# Nanobody design against a Bacteroidota cytochrome c

The target is cytochrome c (mono- and diheme variants) from Bacteroidota.

Target sequence: MKKIILTGVALSAALSFLAAQTKKPVAGSSVARGKKVYEQYCLTCHQVDGSGVPHLNPPLIKTTFVLGEKPALVQVILKGMQSSVPIDDEYYSNNMPPHNFLKDQEIADVLTYVRNNFGNKAGAVTAAEVKAIRAKN

Starting nanobody, numbered sequentially along the chain: EVQLVESGGGLVQAGGSLRLSCAASGSILRYLESRWYRQAPGKQRELVASINSRGITKYVDSVKGRFTISRDNAENTLYLQMNSLKPEDTAVYYCWDLLLTYDIEPYWGQGTQVTVSS

Structure prediction before any mutation:
Amino acid sequence: MKKIILTGVALSAALSFLAAQTKKPVAGSSVARGKKVYEQYCLTCHQVDGSGVPHLNPPLIKTTFVLGEKPALVQVILKGMQSSVPIDDEYYSNNMPPHNFLKDQEIADVLTYVRNNFGNKAGAVTAAEVKAIRAKN
Amino acid sequence: EVQLVESGGGLVQAGGSLRLSCAASGSILRYLESRWYRQAPGKQRELVASINSRGITKYVDSVKGRFTISRDNAENTLYLQMNSLKPEDTAVYYCWDLLLTYDIEPYWGQGTQVTVSS
Repeated sequence: MKKIILTGVALSAALSFLAAQTKKPVAGSSVARGKKVYEQYCLTCHQVDGSGVPHLNPPLIKTTFVLGEKPALVQVILKGMQSSVPIDDEYYSNNMPPHNFLKDQEIADVLTYVRNNFGNKAGAVTAAEVKAIRAKN
Repeated sequence: EVQLVESGGGLVQAGGSLRLSCAASGSILRYLESRWYRQAPGKQRELVASINSRGITKYVDSVKGRFTISRDNAENTLYLQMNSLKPEDTAVYYCWDLLLTYDIEPYWGQGTQVTVSS
């Protein structure tokens, strides 16, 4: 009886480990990697909380760009964005420089982080999606 | 290269209707936001209506309930349905598109005249 119960618990624990070892959606790991990319390349302008700087650098909190079309977001990273482009009816005087030196996975990860941090909730961005947009450049 | 061409303007009596169109040509991957502006004689250009890529619309108070912005992405055409027109609606109407092409850039049309007679 006790040996059978221990064997049953061990099998259940092994199944739980197998289930726990099946990765959660890539978004979880992608967010952690994306945070590091953000801290290195984005934080200075967009701030630790994604608030940006009024009139100078746009916020990342629930903006139409951040929550919107992934191809447009990827292109913002690759090509930058000029101050002539409004963000939710506001203009910001600093241009965003291109970050096309980032690898496809790094861009996917930072965009996934931004889309799921600062109070944002949106779909992940994959390296394949980034690659597809970069290829059009 | 992208070009925006407005049409549908003209002379109409007060209480009448017009439908403005803005046809976009060129290599366009996505429409990010579209707007109608107008400029009356002696006034600054003002936003009239906007529609974003998610279909969310906004209107200036003076046109709410009378004007409807819409976009047909299959036809590459932005519309402004203008009902119950007033002499105060007399202006040059401009379309504005924020487009994803190879870059993200705003584009302006050249304008279409709307004249509402009393």

All structures and binding effects here are computed predictions, not measurements.

## 1. What do R30S and P106E do together?

The starting nanobody is the first template, meaning the best design so far. This trial swaps its R30 in CDR1 for serine and P106 in CDR3 for glutamate. The model cannot place the template reliably on the target, so the old contacts are unknown.

The pair is predicted to be harmful and is dropped. Placement stays uncertain, leaving no contacts to explain why.

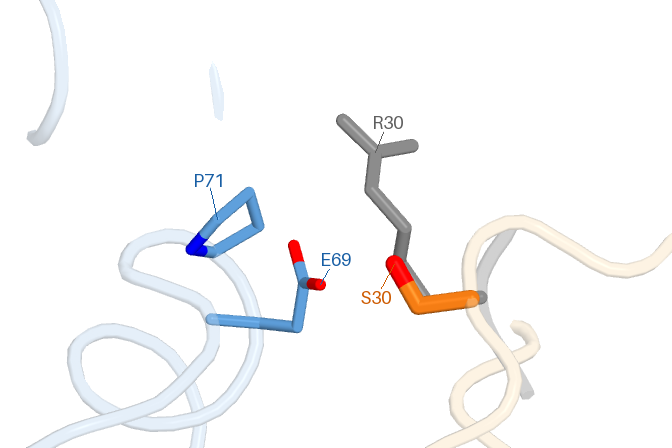
R30S is shown with the old side chain in gray, the new one in orange, and the target's E69 and P71 in blue. Only one of the repeated predictions is pictured each time, with dashes for its possible hydrogen bonds; a bond that most other predictions lack is treated as absent in the text.

## 2. How does S53R fare?

The binder's small S53 in CDR2, with no known partner, becomes a long, positive arginine.

By the model, this variant is less likely to bind. It has no dependable pose to interpret, and the template stands.

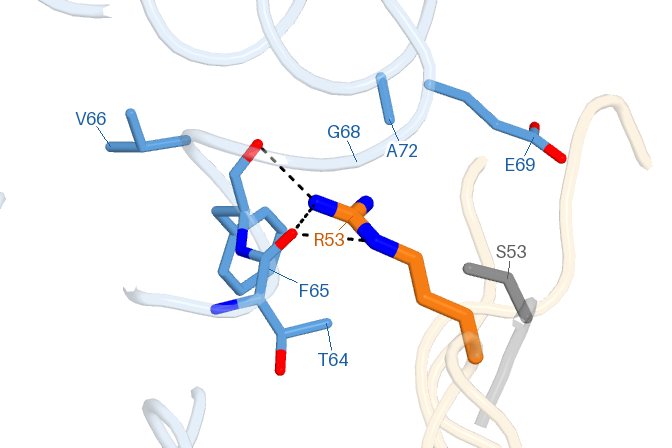
S53R appears with target residues including F65, E69 and A72.

## 3. What does P106E do alone?

This time only the binder's P106 changes, its contacts still unknown.

The swap is predicted to be harmful, again without a reliable structure, and is discarded. It might account for the first trial's result, so R30S cannot be judged separately.

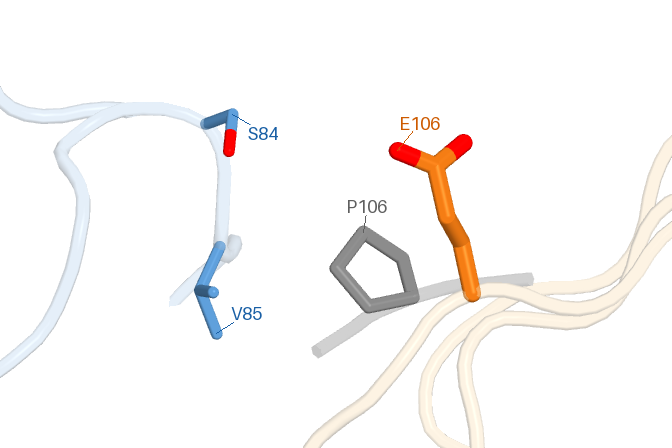
P106E is drawn with the target's S84 and V85.

## 4. What follows from R54S?

Serine removes the positive charge of the binder's R54, a CDR2 residue with no established contacts.

Binding becomes less likely, by the model, and R54 stays. The pose is too uncertain to suggest a cause.

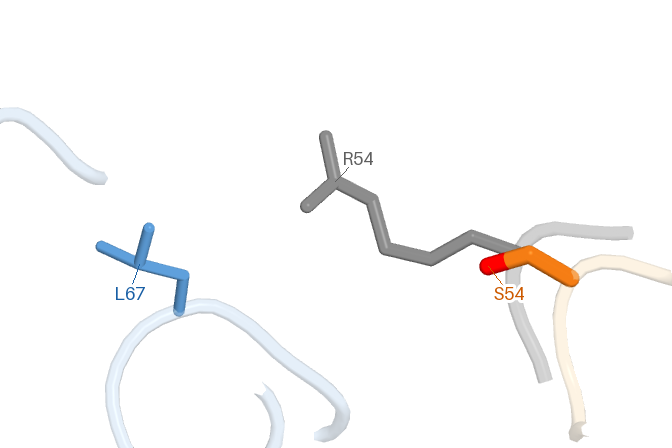
This close-up shows R54S and the target's L67.

## 5. How do L32R and Y102D fare together?

Charged side chains replace the binder's L32 in CDR1 and Y102 in CDR3, neither of which has a known partner.

The model predicts harm, so neither swap is kept. With two changes and no trustworthy placement, the blame cannot be divided.

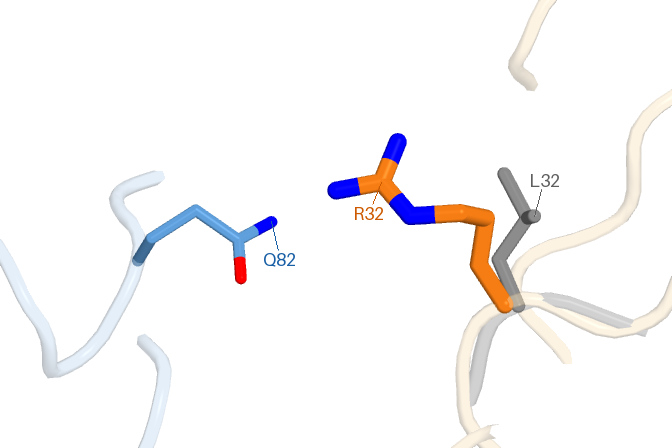
L32R is shown with the target's Q82, with the old binder laid onto the new pose.

## 6. What happens with L29W and R30I?

In the binder's CDR1, L29 becomes a larger tryptophan and R30 a nonpolar isoleucine. Neither old residue has reliable contacts.

This design is far more likely to bind, by the model, and becomes the template. It now has a defined pose: W29 lies against the target's Q75 and K136, and I30 against its E69 and P71. Nonpolar side chains probably anchor the loop by covering the proline ring and the carbon-rich stems of the polar residues. This trial alone cannot credit either swap.

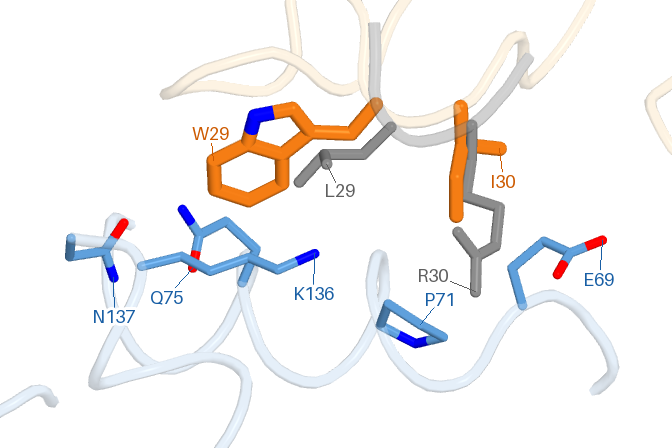
L29W and R30I appear with the target's E69, P71, Q75, K136 and N137.

## 7. What does I104V change?

The binder's I104 in CDR3 rests against the target's F65, A72 and V85. Valine shortens it by one carbon.

The swap is predicted to be harmless but brings no gain, so the template keeps I104. V104 still meets F65 and A72, and touches the target's V76 in place of V85. This hydrophobic patch seems to accept either branched side chain.

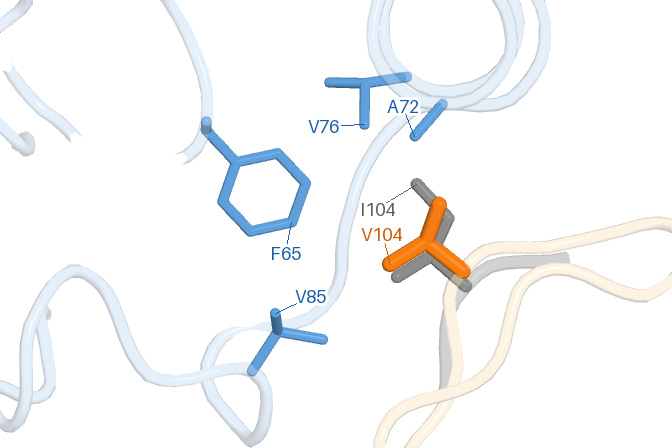
I104V is drawn with the target's F65, A72, V76 and V85.

## 8. What does I104N change?

The same binder isoleucine, lying against the target's F65, A72 and V85, now becomes asparagine.

The predicted harm is large, and the swap is rejected. The model can no longer place the binder with confidence. Since the smaller valine is tolerated, polarity is the likely problem: an amide is costly to bury among nonpolar side chains.

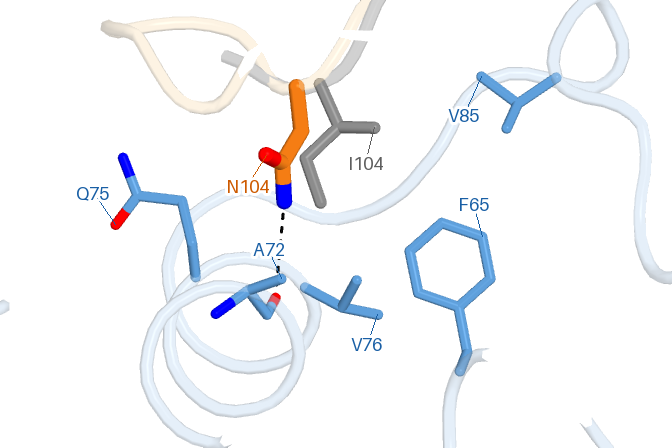
This view shows I104N and the target's F65, A72, Q75, V76 and V85.

## 9. How does Y102Q fare?

The binder's Y102 makes a backbone hydrogen bond to the target's Q75, also hydrogen-bonds to K79, and leans on N137. Glutamine replaces its ring with a flexible amide.

The swap is predicted to be helpful and joins the template. Q102 keeps only the backbone bond to Q75. The contacts do not explain the gain, though they suggest that tyrosine's other interactions are dispensable.

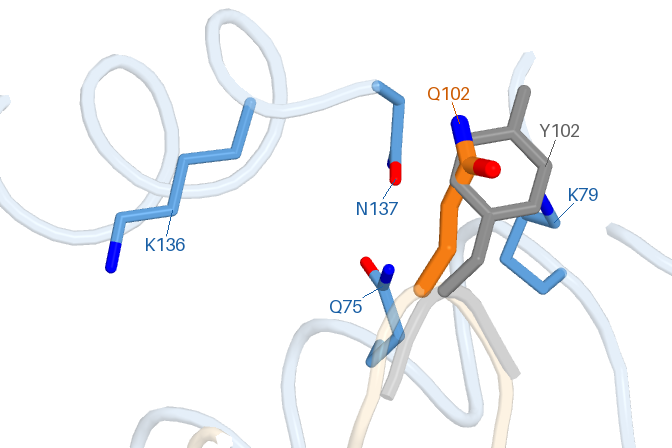
Y102Q appears with the target's Q75, K79, K136 and N137.

## 10. What happens with W29L?

The binder's W29, which covers the target's Q75 and K136, returns to leucine while I30 remains.

By the model, the reverted design is less likely to bind, so W29 stays. Leucine loses Q75 and only grazes K136. This isolates a contribution from tryptophan, whose broad ring probably spans a surface that leucine cannot.

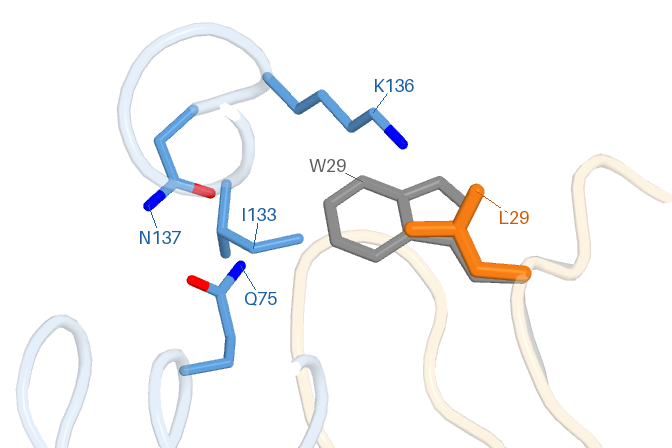
W29L is shown with the target's Q75, I133, K136 and N137.

## 11. What follows from L32H?

The binder's L32 sits against the target's F65 and A72. Histidine puts a polar ring there.

The model predicts a harmful effect, and the template retains leucine. H32 touches the target's T64 and F65 but leaves A72, while the binder's L100 loses contact with the target's P71. Histidine may fit this nonpolar spot poorly and shift the neighbouring CDR3.

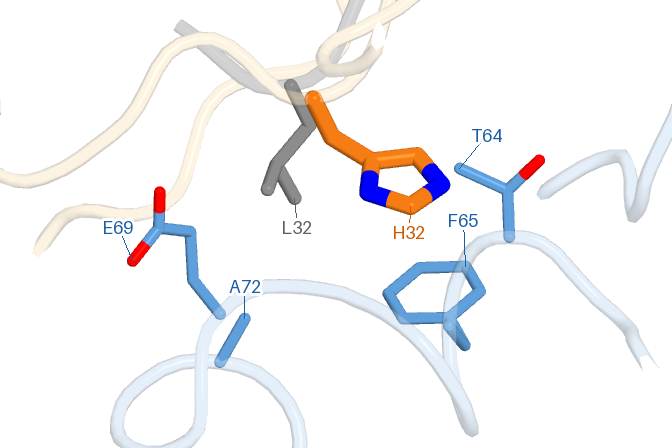
L32H is drawn with the target's T64, F65, E69 and A72.

## 12. What does D103R do?

The binder's D103 in CDR3 forms a salt bridge with the target's K79. Arginine reverses its charge.

The variant is more likely to bind, by the model, and becomes the template. R103 lies along K79 and hydrogen-bonds to its backbone. Although both are positive, arginine's reach may let it use the lysine's stem and main chain while keeping the charges apart. Those contacts could outweigh a salt bridge that competes with water.

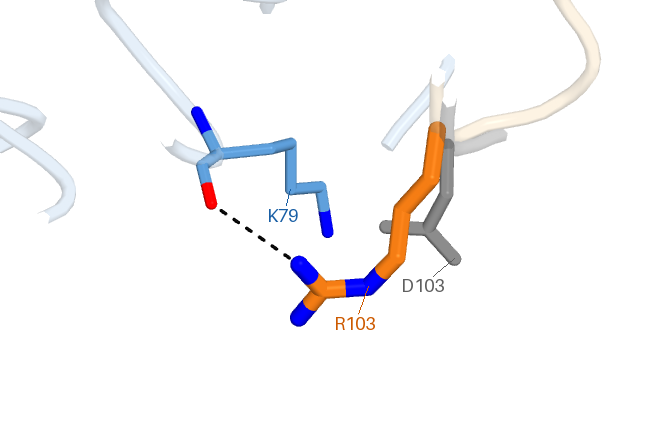
This close-up shows D103R and the target's K79.

## 13. How does S53T fare?

The binder's S53 hydrogen-bonds to the target's E69. Threonine keeps the hydroxyl and adds a methyl group.

Predicted binding is about unchanged, and S53 stays. T53 loses the hydrogen bond and merely brushes E69, which suggests that this bond contributes little.

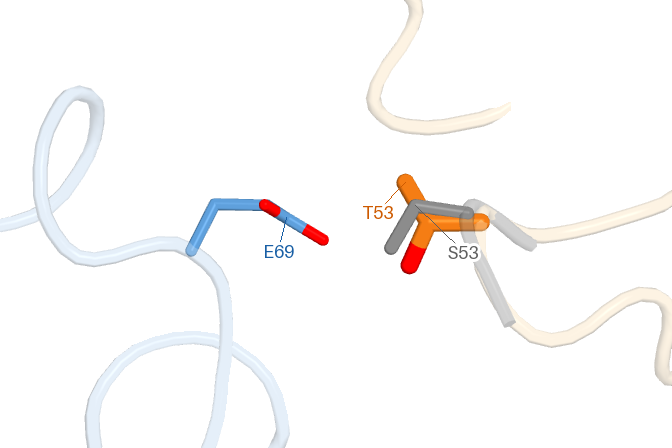
S53T appears with the target's E69.

## 14. What happens with P106L?

The binder's P106 only skims the target's S84 and V85. Leucine is longer and leaves the backbone freer.

The model predicts that the swap is helpful, and it is carried forward. L106 settles against the target's P86. Elsewhere, the binder's I104 gains contact with the target's V76, and the binder's R54 hydrogen-bonds to the target's backbone at L67. The binder's L32 and L98 lose their respective contacts with the target's F65 and V85, and the binder's E33 is no longer near the target's like-charged D89. The benefit may therefore come from a resettling of the interface as well as from leucine's reach.

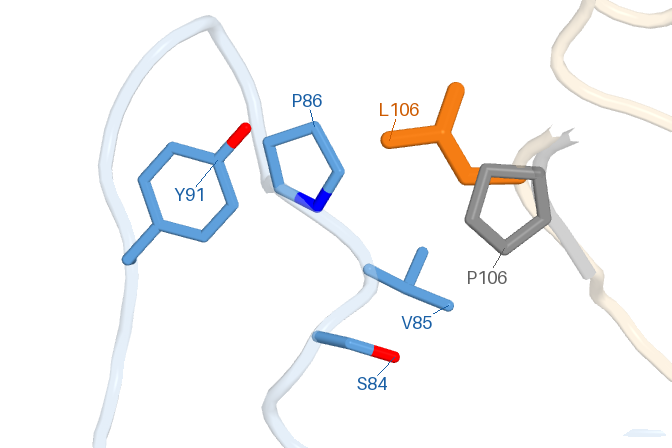
P106L is shown with the target's S84, V85, P86 and Y91.

## 15. What does I104V do in this template?

The binder's I104 now touches the target's F65, A72, V76, M81 and V85. Valine replaces it again.

By the model, binding is about as likely as before, and I104 remains. V104 retains only F65 and M81, and the bond from the binder's R54 to the target's L67 disappears. The contacts do not explain why these losses are tolerated.

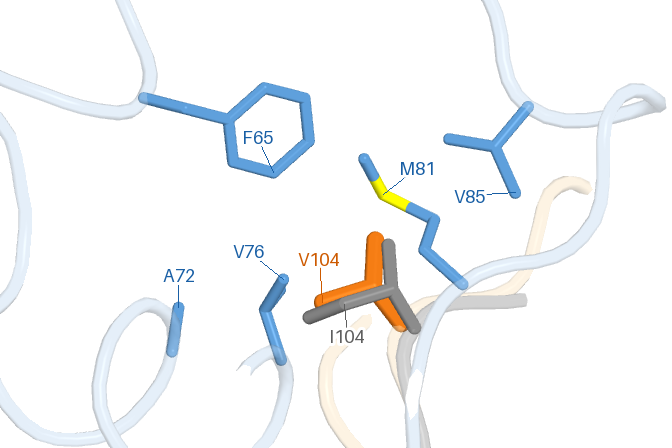
I104V is drawn with the target's F65, A72, V76, M81 and V85.

## What this target wants from a binder

The best design carries L29W, R30I, Y102Q, D103R and P106L. By the model, it is far more likely to bind than the starting nanobody, and its interface is predicted with confidence.

Final sequence: EVQLVESGGGLVQAGGSLRLSCAASGSIWIYLESRWYRQAPGKQRELVASINSRGITKYVDSVKGRFTISRDNAENTLYLQMNSLKPEDTAVYYCWDLLLTQRIELYWGQGTQVTVSS

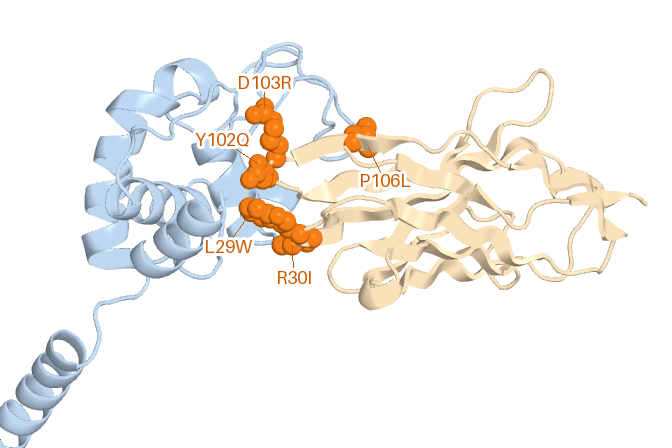
The final complex shows the target in pale blue, the binder in pale orange, and side chains that differ from the start as orange spheres.

The predictions favor a branched nonpolar side chain at binder position 104, facing the target's hydrophobic patch around F65, A72 and V76. In CDR1 they favor a broad tryptophan at 29 over the target's Q75 and K136, and leucine over histidine at 32. The binder's I30 covers the target's E69 and P71, though it is never tested alone.

Elsewhere in CDR3, the model prefers glutamine to tyrosine at 102, a long arginine at 103 to reach the backbone of the target's K79, and leucine at 106 against the target's P86. Binder position 53 accepts serine or threonine.

The predictions argue most strongly against a polar amide at binder position 104, and also against shrinking W29. Glutamate at 106, arginine at 53 and serine at 54 are disfavored too, but are tested only in a binder with no reliable pose.